# Fitting a minibinder to the helical face of a recombinase domain

A surface that mixes exposed hydrocarbon with charges of both signs poses a double problem: a binder must cover the nonpolar part while compensating the charged groups that it takes away from water. The target here, a resolvase/invertase-type recombinase catalytic domain-containing protein from Bacillota, presented such a surface to a 72-residue minibinder.

Target sequence: MNQIRVTAYARVSSKEQAEKELSIPAQLKAICKFCQDKGWKLVAEYVDEGKSAKTADRPAFQKMIAIAKKQNRHFDGIVVHKFDRFSRSREDHVVYKALLKKHGVHVYSVT

Starting binder: SQEEIEAENRRMIAEGKAVLEGQGYIATDVKASQINVDLVADFYVMVLKGHEFLVLKMKDGTLQFRLNVEDQ

Backbone model:
């Protein structure tokens, strides 16, 4: 039986919001501790740093989602610090979580 | 302003629909509450002019899509 493998996803929205949000290193540190406490293997990290409040571009998120759908993916779950790091809205969070579950990929939050 | 954001969202929804229909699909903009994931065969993320779309490939061969926006 292989250990549960997860990837981390961390995000800050823009320069202005980054001062009010938990920093990328702090998000990743909390995720790492969460995985250690559960005995999960953290196999990758995906990070998006927004440049402007007007653009929603999340290239690391897009790559992570594309990999999550593949049969040869190397993770069983995605861990974020808080669910609002994963999705831009509560509605989309529910949709993405349901779609990923169909592929055997679960989304977890530290908080 | 909120009016400017909503106008841009409507424009982007129209552009996203046009792109998907240009690929030969019937494409419908949907609300999250209208999505039945059991009828979805596959999904992907599409980016157009810095805007993120969730595209659902339905089992009947049609597409449903959503512009990903932040909560207000």
């Amino acid at each position: 039986m292989n250990q549960i493998r997860v990837t981390a996803y961390a995000r800050v929205s823009s320069k202005e919001q980054a001062e009010k949000e938990l920093s990328i290193p702090a998000q990743l540190k909390a995720i790492c501790k969460f995985c250690q406490d559960k005995g999960w293997k953290l196999v990758a990290e995906y990070v998006d740093e927004g440049k402007s409040a007007k653009t929603a571009d999340r290239p690391a998120f897009q790559k992570m989602i594309a990999i999550a759908k593949k049969q040869n993916r190397h993770f069983d779950g995605i861990v974020v610090h808080k669910f609002d790091r994963f999705s831009r809205s509560r509605e989309d969070h529910v949709v993405y979580k349901a779609l990923l579950k169909k592929h055997g990929v679960h989304v977890y939050s530290v908080t | 302003s909120q009016e400017e954001i909503e106008a841009e969202n409507r424009r982007m929804i129209a552009e996203g629909k046009a792109v998907l229909e240009g690929q030969g699909y019937i494409a419908t903009d949907v609300k999250a509450s209208q999505i039945n994931v059991d009828l979805v065969a596959d999904f992907y993320v599409m980016v157009l002019k810095g805007h993120e779309f969730l595209v659902l490939k339905m089992k009947d061969g049609t597409l449903q899509f959503r512009l990903n926006v932040e909560d207000q």

All structures and changes in binding described here were computational predictions, not experimental observations.

The site comprised helices bearing the target's Phe61, Ile65, Tyr96 and Leu99, along with acidic Glu91 and Asp92, and loops bearing Arg58 and Arg88. The binder met it with β-strands and their connecting loops. Each round made substitutions in the working design, the best binder found up to that point.

## The central strands and their flanking loops

Round 1 changed alanine 32 to tyrosine, glycine 50 to leucine and glutamate 52 to aspartate, and was predicted to destabilize the complex greatly. In the binder's loops, Ala32 had rested against the target's Glu91, and Gly50 had shared a backbone hydrogen bond with its Ala56. Glu52, on strand 3, had formed a salt bridge with the target's Arg58. The variant could not be placed reliably, so crowded loops and a shortened acid both remained possible causes.

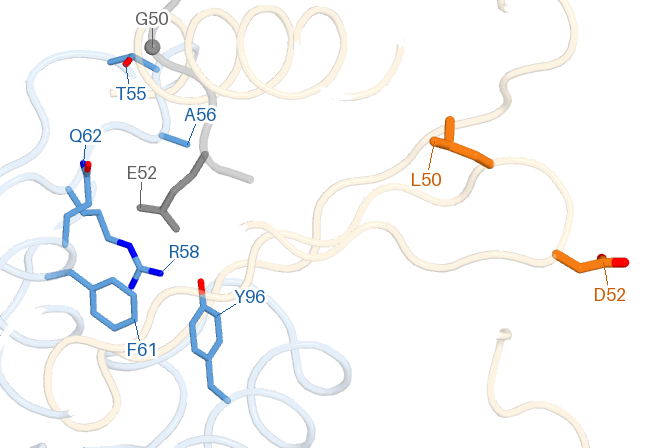
Glycine 50 to leucine and glutamate 52 to aspartate, overlaid on the earlier pose, with old side chains gray, new ones orange, and target residues including Ala56 and Arg58 blue. Here and below, any dashes link polar atoms that lie close in one sampled model; only those that persist from model to model count as bonds in the text.

Severe destabilization was also predicted in round 2, for phenylalanine 43 to glutamate. The ring, on strand 2, had lain against the target's Ile65, Lys69, Leu99 and Leu100. No dependable pose emerged, probably because a carboxylate is costly to bury among so much hydrocarbon. The starting binder remained the working design.

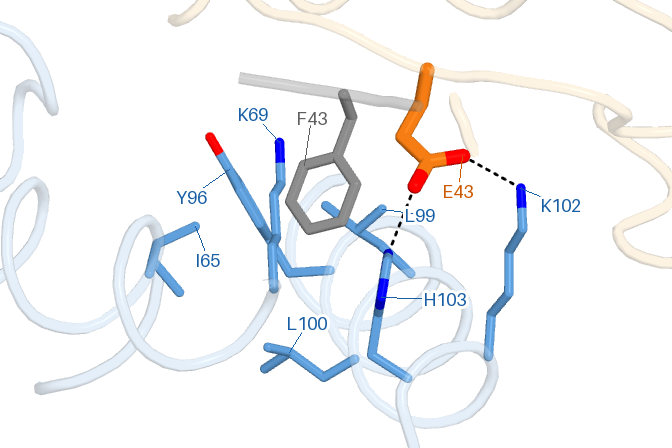
Phenylalanine 43 to glutamate among the target's Ile65, Lys69, Leu99 and Leu100.

Round 3 paired glutamine 64 to lysine with asparagine 68 to threonine and was predicted to stabilize the complex. Position 64, on strand 4, had no persistent target contact in either form. Loop residue 68 gave up a hydrogen bond to the target's Tyr96 and now only grazed that residue and Asp92. Elsewhere, the binder's Val45 gained packing against the target's Ile65, while its Leu56 parted from the target's Leu99. These contacts did not readily explain the gain. Both substitutions were kept.

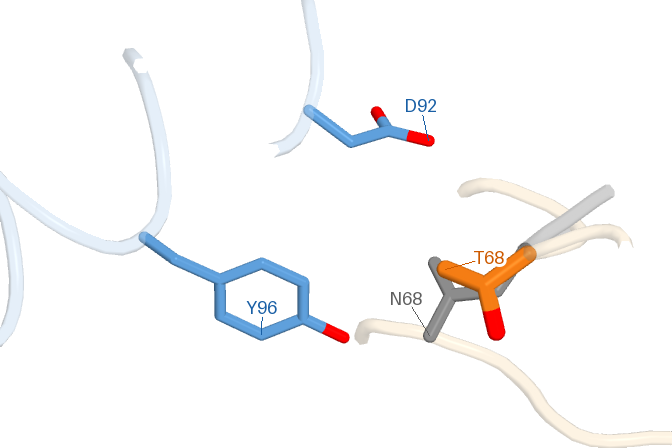
Asparagine 68 to threonine beside the target's Asp92 and Tyr96.

In round 4, glycine 16 to alanine, valine 45 to proline and histidine 51 to tyrosine were together predicted to stabilize the complex, and all entered the working design. Pro45, on strand 2, retained valine's packing against the target's Phe61, Gln62 and Ile65 but left Tyr96, which the binder's Phe43 now reached. Tyr51 only brushed the target's Ala56, and Ala16 made no lasting contact, although alanine generally suits a helix such as this one better than glycine. The binder also gained a salt bridge from Arg66 to the target's Glu91 and packing from Thr68 onto its Asp92. No single substitution could be credited.

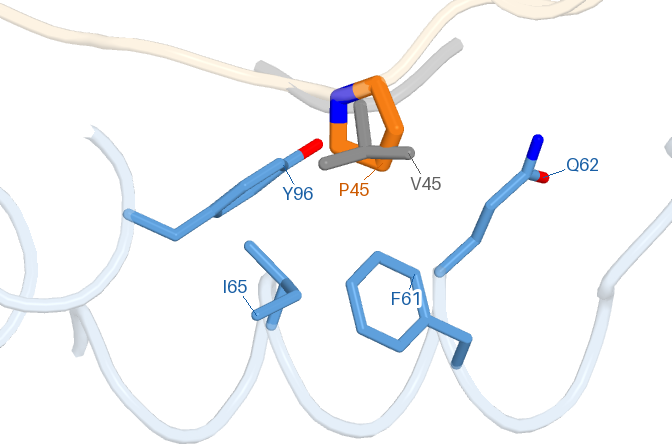
Valine 45 to proline with the target's Phe61, Gln62, Ile65 and Tyr96.

## The C-terminal loop

Threonine 68 to glutamine, in round 5, was predicted to stabilize the complex and was carried forward. Threonine had merely leaned on the target's Asp92, whereas glutamine also hydrogen-bonded to it, and the binder's Leu56 returned to the target's Leu99. The longer side chain plausibly brought an amide donor within comfortable reach of the carboxylate.

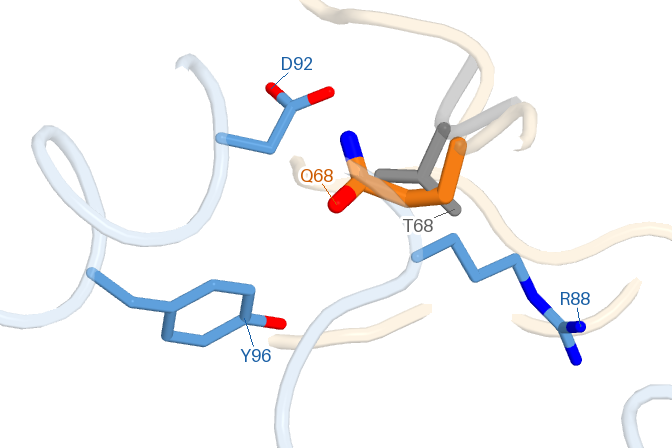
Threonine 68 to glutamine near the target's Arg88, Asp92 and Tyr96.

Round 6 introduced aspartate 38 to tryptophan, leucine 67 to lysine and aspartate 71 to tryptophan, with a large predicted destabilization. Asp38 and Leu67 had scarcely met the target, but Asp71 had packed against its Ser89 and hydrogen-bonded to the backbone of its Arg90. An indole cannot accept a hydrogen bond as a carboxylate does, but without a trustworthy pose the cause stayed unresolved.

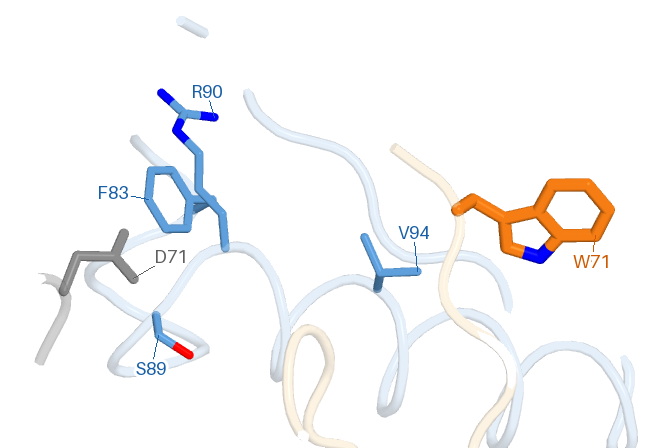
Aspartate 71 to tryptophan, overlaid on the earlier pose, near the target's Ser89 and Arg90.

Glutamine 68 to arginine, glutamate 70 to tyrosine and aspartate 71 to glutamine, combined in round 7, were predicted to destabilize the complex sharply. Arg68 abandoned the target's Asp92 for Phe61 and Tyr96, bringing its positive charge close to the target's Arg58. Position 70 stayed marginal, Gln71 lacked the bond to the target's Arg90, and the binder's Leu54 and Leu56 left the target's Leu99. Repulsion and lost hydrogen bonds may both have contributed.

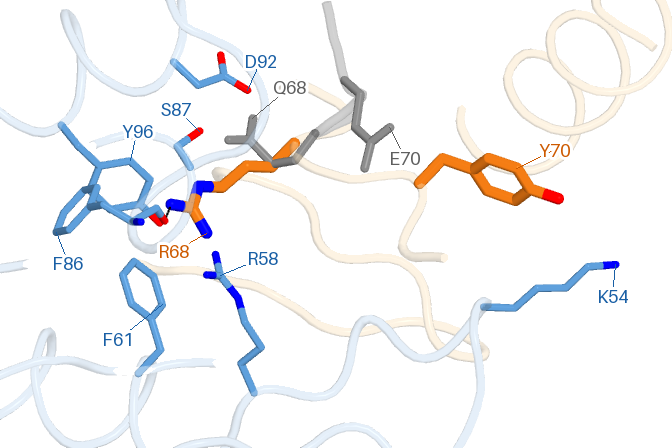
Glutamine 68 to arginine and glutamate 70 to tyrosine, with the target's Arg58, Phe61, Asp92 and Tyr96.

## The hairpin of strands 2 and 3

Round 8 changed only glutamate 52 to glutamine and was predicted to destabilize the complex greatly. The amide lay against the target's Arg58 and Phe61, but the salt bridge to Arg58 was gone. Some packing elsewhere also lapsed, although the binder's Gln68 gained a hydrogen bond to the target's Tyr96. Because glutamine nearly matches glutamate in shape, the result pointed to charge as the important property.

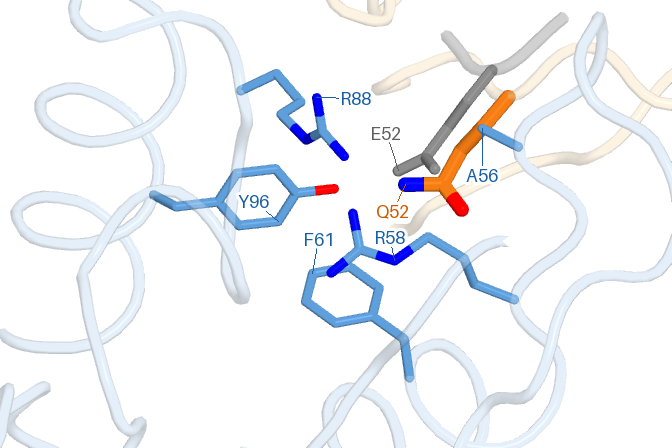
Glutamate 52 to glutamine beside the target's Arg58 and Phe61.

Predicted stability was essentially unchanged by valine 47 to asparagine in round 9. Valine, on strand 2, had skimmed the target's Ala56, Asp57 and Gln62, whereas asparagine hydrogen-bonded to Asp57. The new bond may only have repaid the cost of displacing water, and the substitution was not kept.

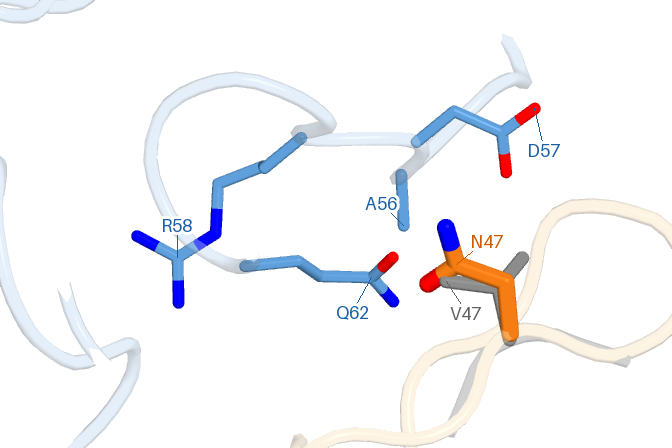
Valine 47 to asparagine near the target's Ala56, Asp57 and Gln62.

In round 10, valine 40 to tryptophan, proline 45 to tryptophan and aspartate 71 to histidine were predicted to be strongly destabilizing. Loop residue Val40 had sat against the target's Leu99, and Pro45 against its Phe61, Gln62 and Ile65. Large indoles may not have fitted there, and the carboxylate at 71 was also removed, but the variant's placement was too uncertain to tell.

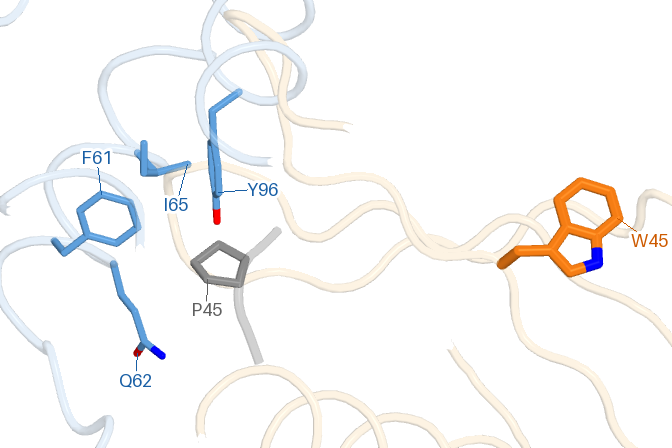
Proline 45 to tryptophan, overlaid on the earlier pose, with the target's Phe61, Gln62 and Ile65.

## The charged rim and the nonpolar centre

Valine 69 to aspartate was predicted to destabilize the complex in round 11. This loop valine had lightly touched the target's Arg88 and Ser89, and aspartate only grazed Arg88, forming no salt bridge. The binder's Leu56 lost the target's Leu99, but that had also accompanied a gain in round 3, so the contacts offered no clear explanation.

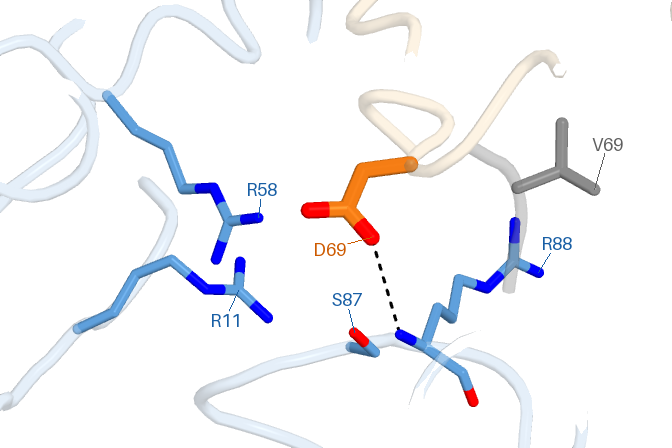
Valine 69 to aspartate, with the old binder overlaid on the new pose, near the target's Ser87 and Arg88.

Round 12, phenylalanine 43 to glycine, brought a large predicted destabilization. The backbone hydrogen bond to the target's Lys69 survived, but all of the ring's packing vanished. The binder shifted, and its Val37, Leu54 and Leu56 came away from the target's Leu99. Together with round 2, this suggested that the ring seated the surrounding nonpolar interface.

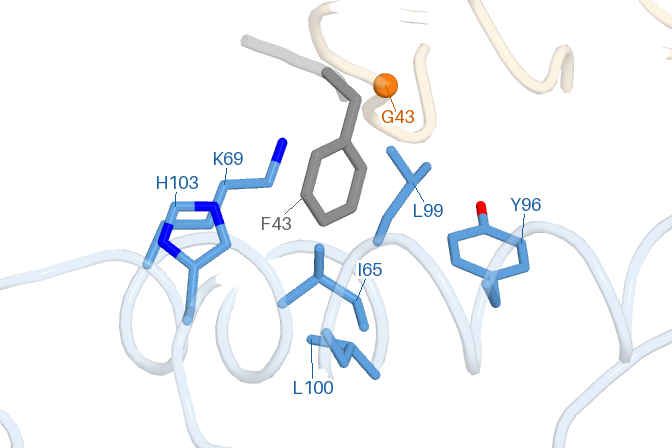
Phenylalanine 43 to glycine among the target's Ile65, Lys69, Tyr96, Leu99 and Leu100.

Glycine 50 to arginine, glutamate 52 to tyrosine and aspartate 71 to tryptophan followed in round 13 and were predicted to destabilize the complex severely. The original residues had bonded to the target's Ala56, Arg58 and Arg90, respectively, and no credible arrangement was found for their replacements. Given round 8, losing the charge at 52 might have sufficed.

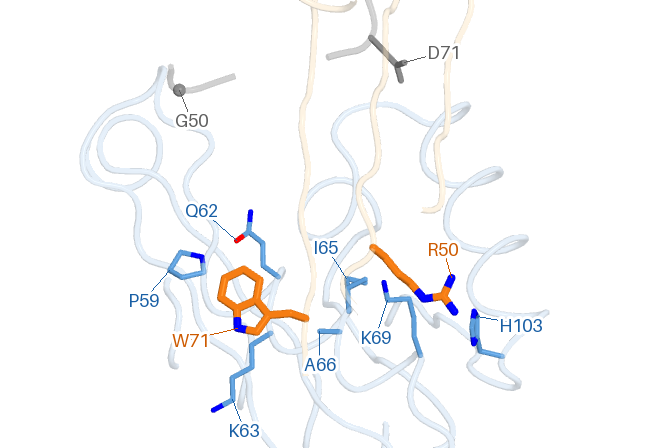
Aspartate 71 to tryptophan and glycine 50 to arginine, overlaid on the earlier pose, with the target's Gln62, Ile65 and Lys69.

Round 14 combined tyrosine 44 to alanine, leucine 54 to tyrosine and arginine 66 to valine, and the predicted destabilization was again large. Position 44 remained peripheral. On strand 3, Tyr54 hydrogen-bonded to the target's Asp92 but gave up leucine's contact with Leu99. On strand 4, valine lost arginine's salt bridges to the target's Glu91 and Asp92. The binder's Ile35, Val37 and Leu56 also lost packing. The new hydrogen bond apparently could not offset these losses.

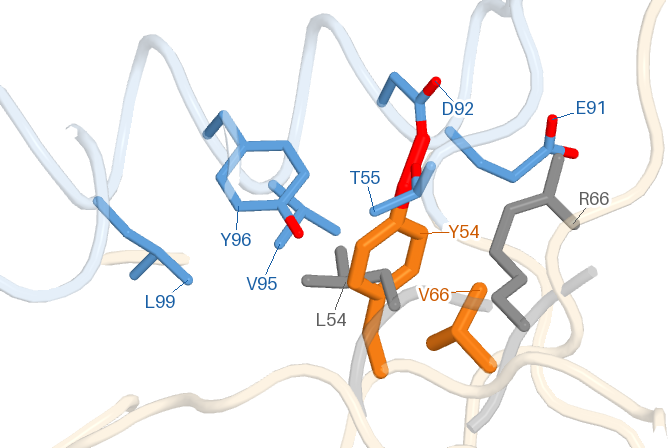
Leucine 54 to tyrosine and arginine 66 to valine, with the target's Glu91, Asp92, Tyr96 and Leu99.

## The loops around the sheet

Shortening glutamine 68 to asparagine in round 15 was predicted to destabilize the complex greatly. Asparagine still touched the target's Asp92 but no longer hydrogen-bonded to it, and the binder's Arg66 lost its packing there. The same amide, held one methylene closer to the backbone, seemed unable to reach a suitable geometry.

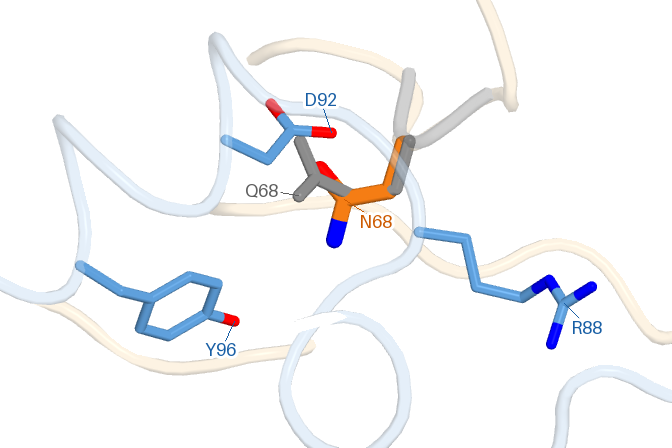
Glutamine 68 to asparagine near the target's Arg88, Asp92 and Tyr96.

In round 16, alanine 32 to lysine and aspartate 71 to arginine were predicted to be heavily destabilizing. Lys32 extended alanine's contact with the target's Glu91 to Val94 and Val95. Arg71 made a backbone hydrogen bond with the target's Arg88, but lost the bond to Arg90 and placed a like charge beside it. That charge reversal was a plausible cause, though it was not tested alone.

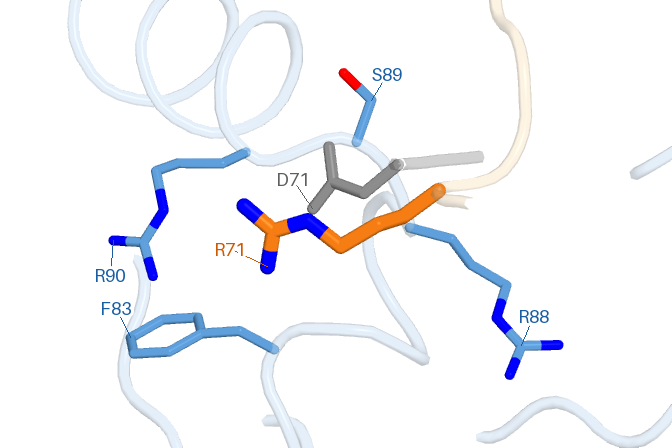
Aspartate 71 to arginine beside the target's Arg88, Ser89 and Arg90.

Leucine 39 to glutamate, in round 17, was predicted to be roughly neutral and was not retained. Neither residue made sustained contact with the target, which probably explained why this loop position tolerated a charge.

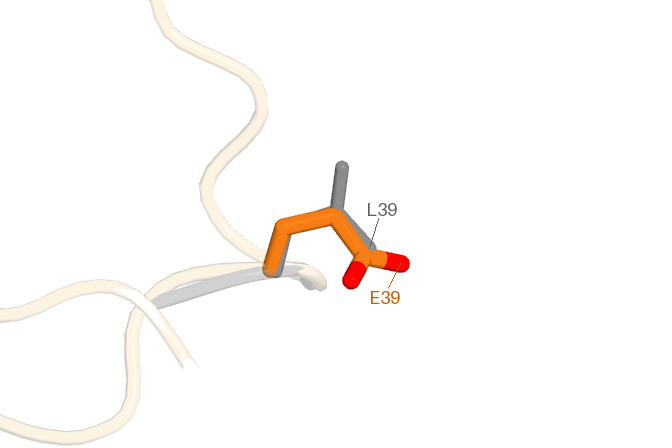
Leucine 39 to glutamate, with no target residue near enough to be drawn.

Round 18 changed glutamine 68 to leucine and aspartate 71 to serine, a pair predicted to destabilize the complex. Leucine lay against the target's Asp92 without glutamine's hydrogen bond. Serine stayed on the target's Ser89 but exchanged the bond to Arg90 for a backbone bond with Arg88, and the binder's Pro45 lost the target's Phe61. Preserving the loop's packing was apparently insufficient without its original polar bonds.

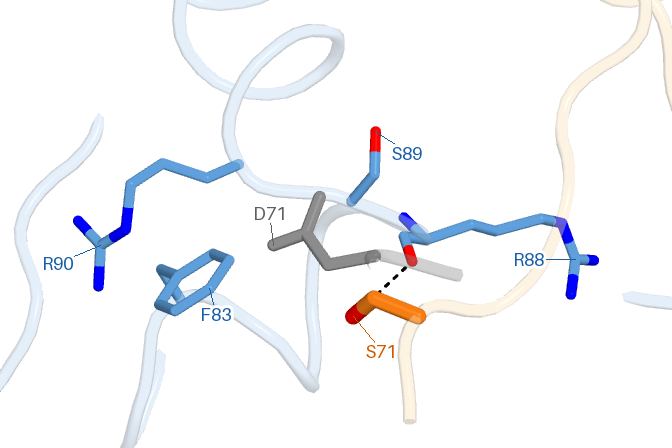
Aspartate 71 to serine beside the target's Arg88, Ser89 and Arg90.

## The interface as a whole

The best binder was the working design from round 5, predicted to form a far more stable complex than the starting one. It carried glycine 16 to alanine, valine 45 to proline, histidine 51 to tyrosine, glutamine 64 to lysine and, by way of threonine, asparagine 68 to glutamine.

Final binder: SQEEIEAENRRMIAEAKAVLEGQGYIATDVKASQINVDLVADFYPMVLKGYEFLVLKMKDGTLKFRLQVEDQ

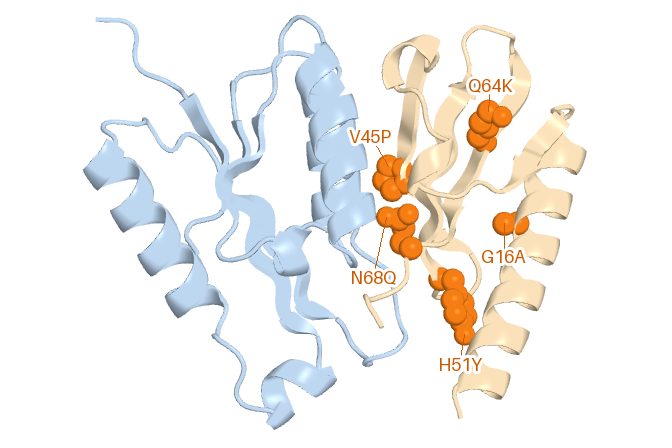
The whole final complex, with the target pale blue, the binder pale orange and side chains that differ from the start as orange spheres.

The predictions favored a nonpolar centre built on the binder's Phe43, whose ring lay among the target's Ile65, Tyr96, Leu99 and Leu100. Around it, the binder's Val37, Val40, Leu54 and Leu56 covered Leu99 with aliphatic side chains, and compact Pro45 met the target's Phe61. At the rim they favored glutamate at binder position 52 for the target's Arg58, and glutamine at 68, long enough to hydrogen-bond to the target's Asp92. Arginine at 66 facing the target's acids, aspartate at 71 against the backbone of its Arg90, and glycine at 50 also appeared worth preserving, though only combined substitutions tested them.

The predictions disfavored removing the ring at 43 or replacing it with an acid, neutralizing 52, shortening 68 and placing aspartate at 69. Less directly, they argued against bulky residues at compact contact positions and against positive charges beside the target's arginines. An added hydrogen bond did not by itself assure a predicted gain, so the nonpolar centre and its flanking charge pairs were the features to secure first.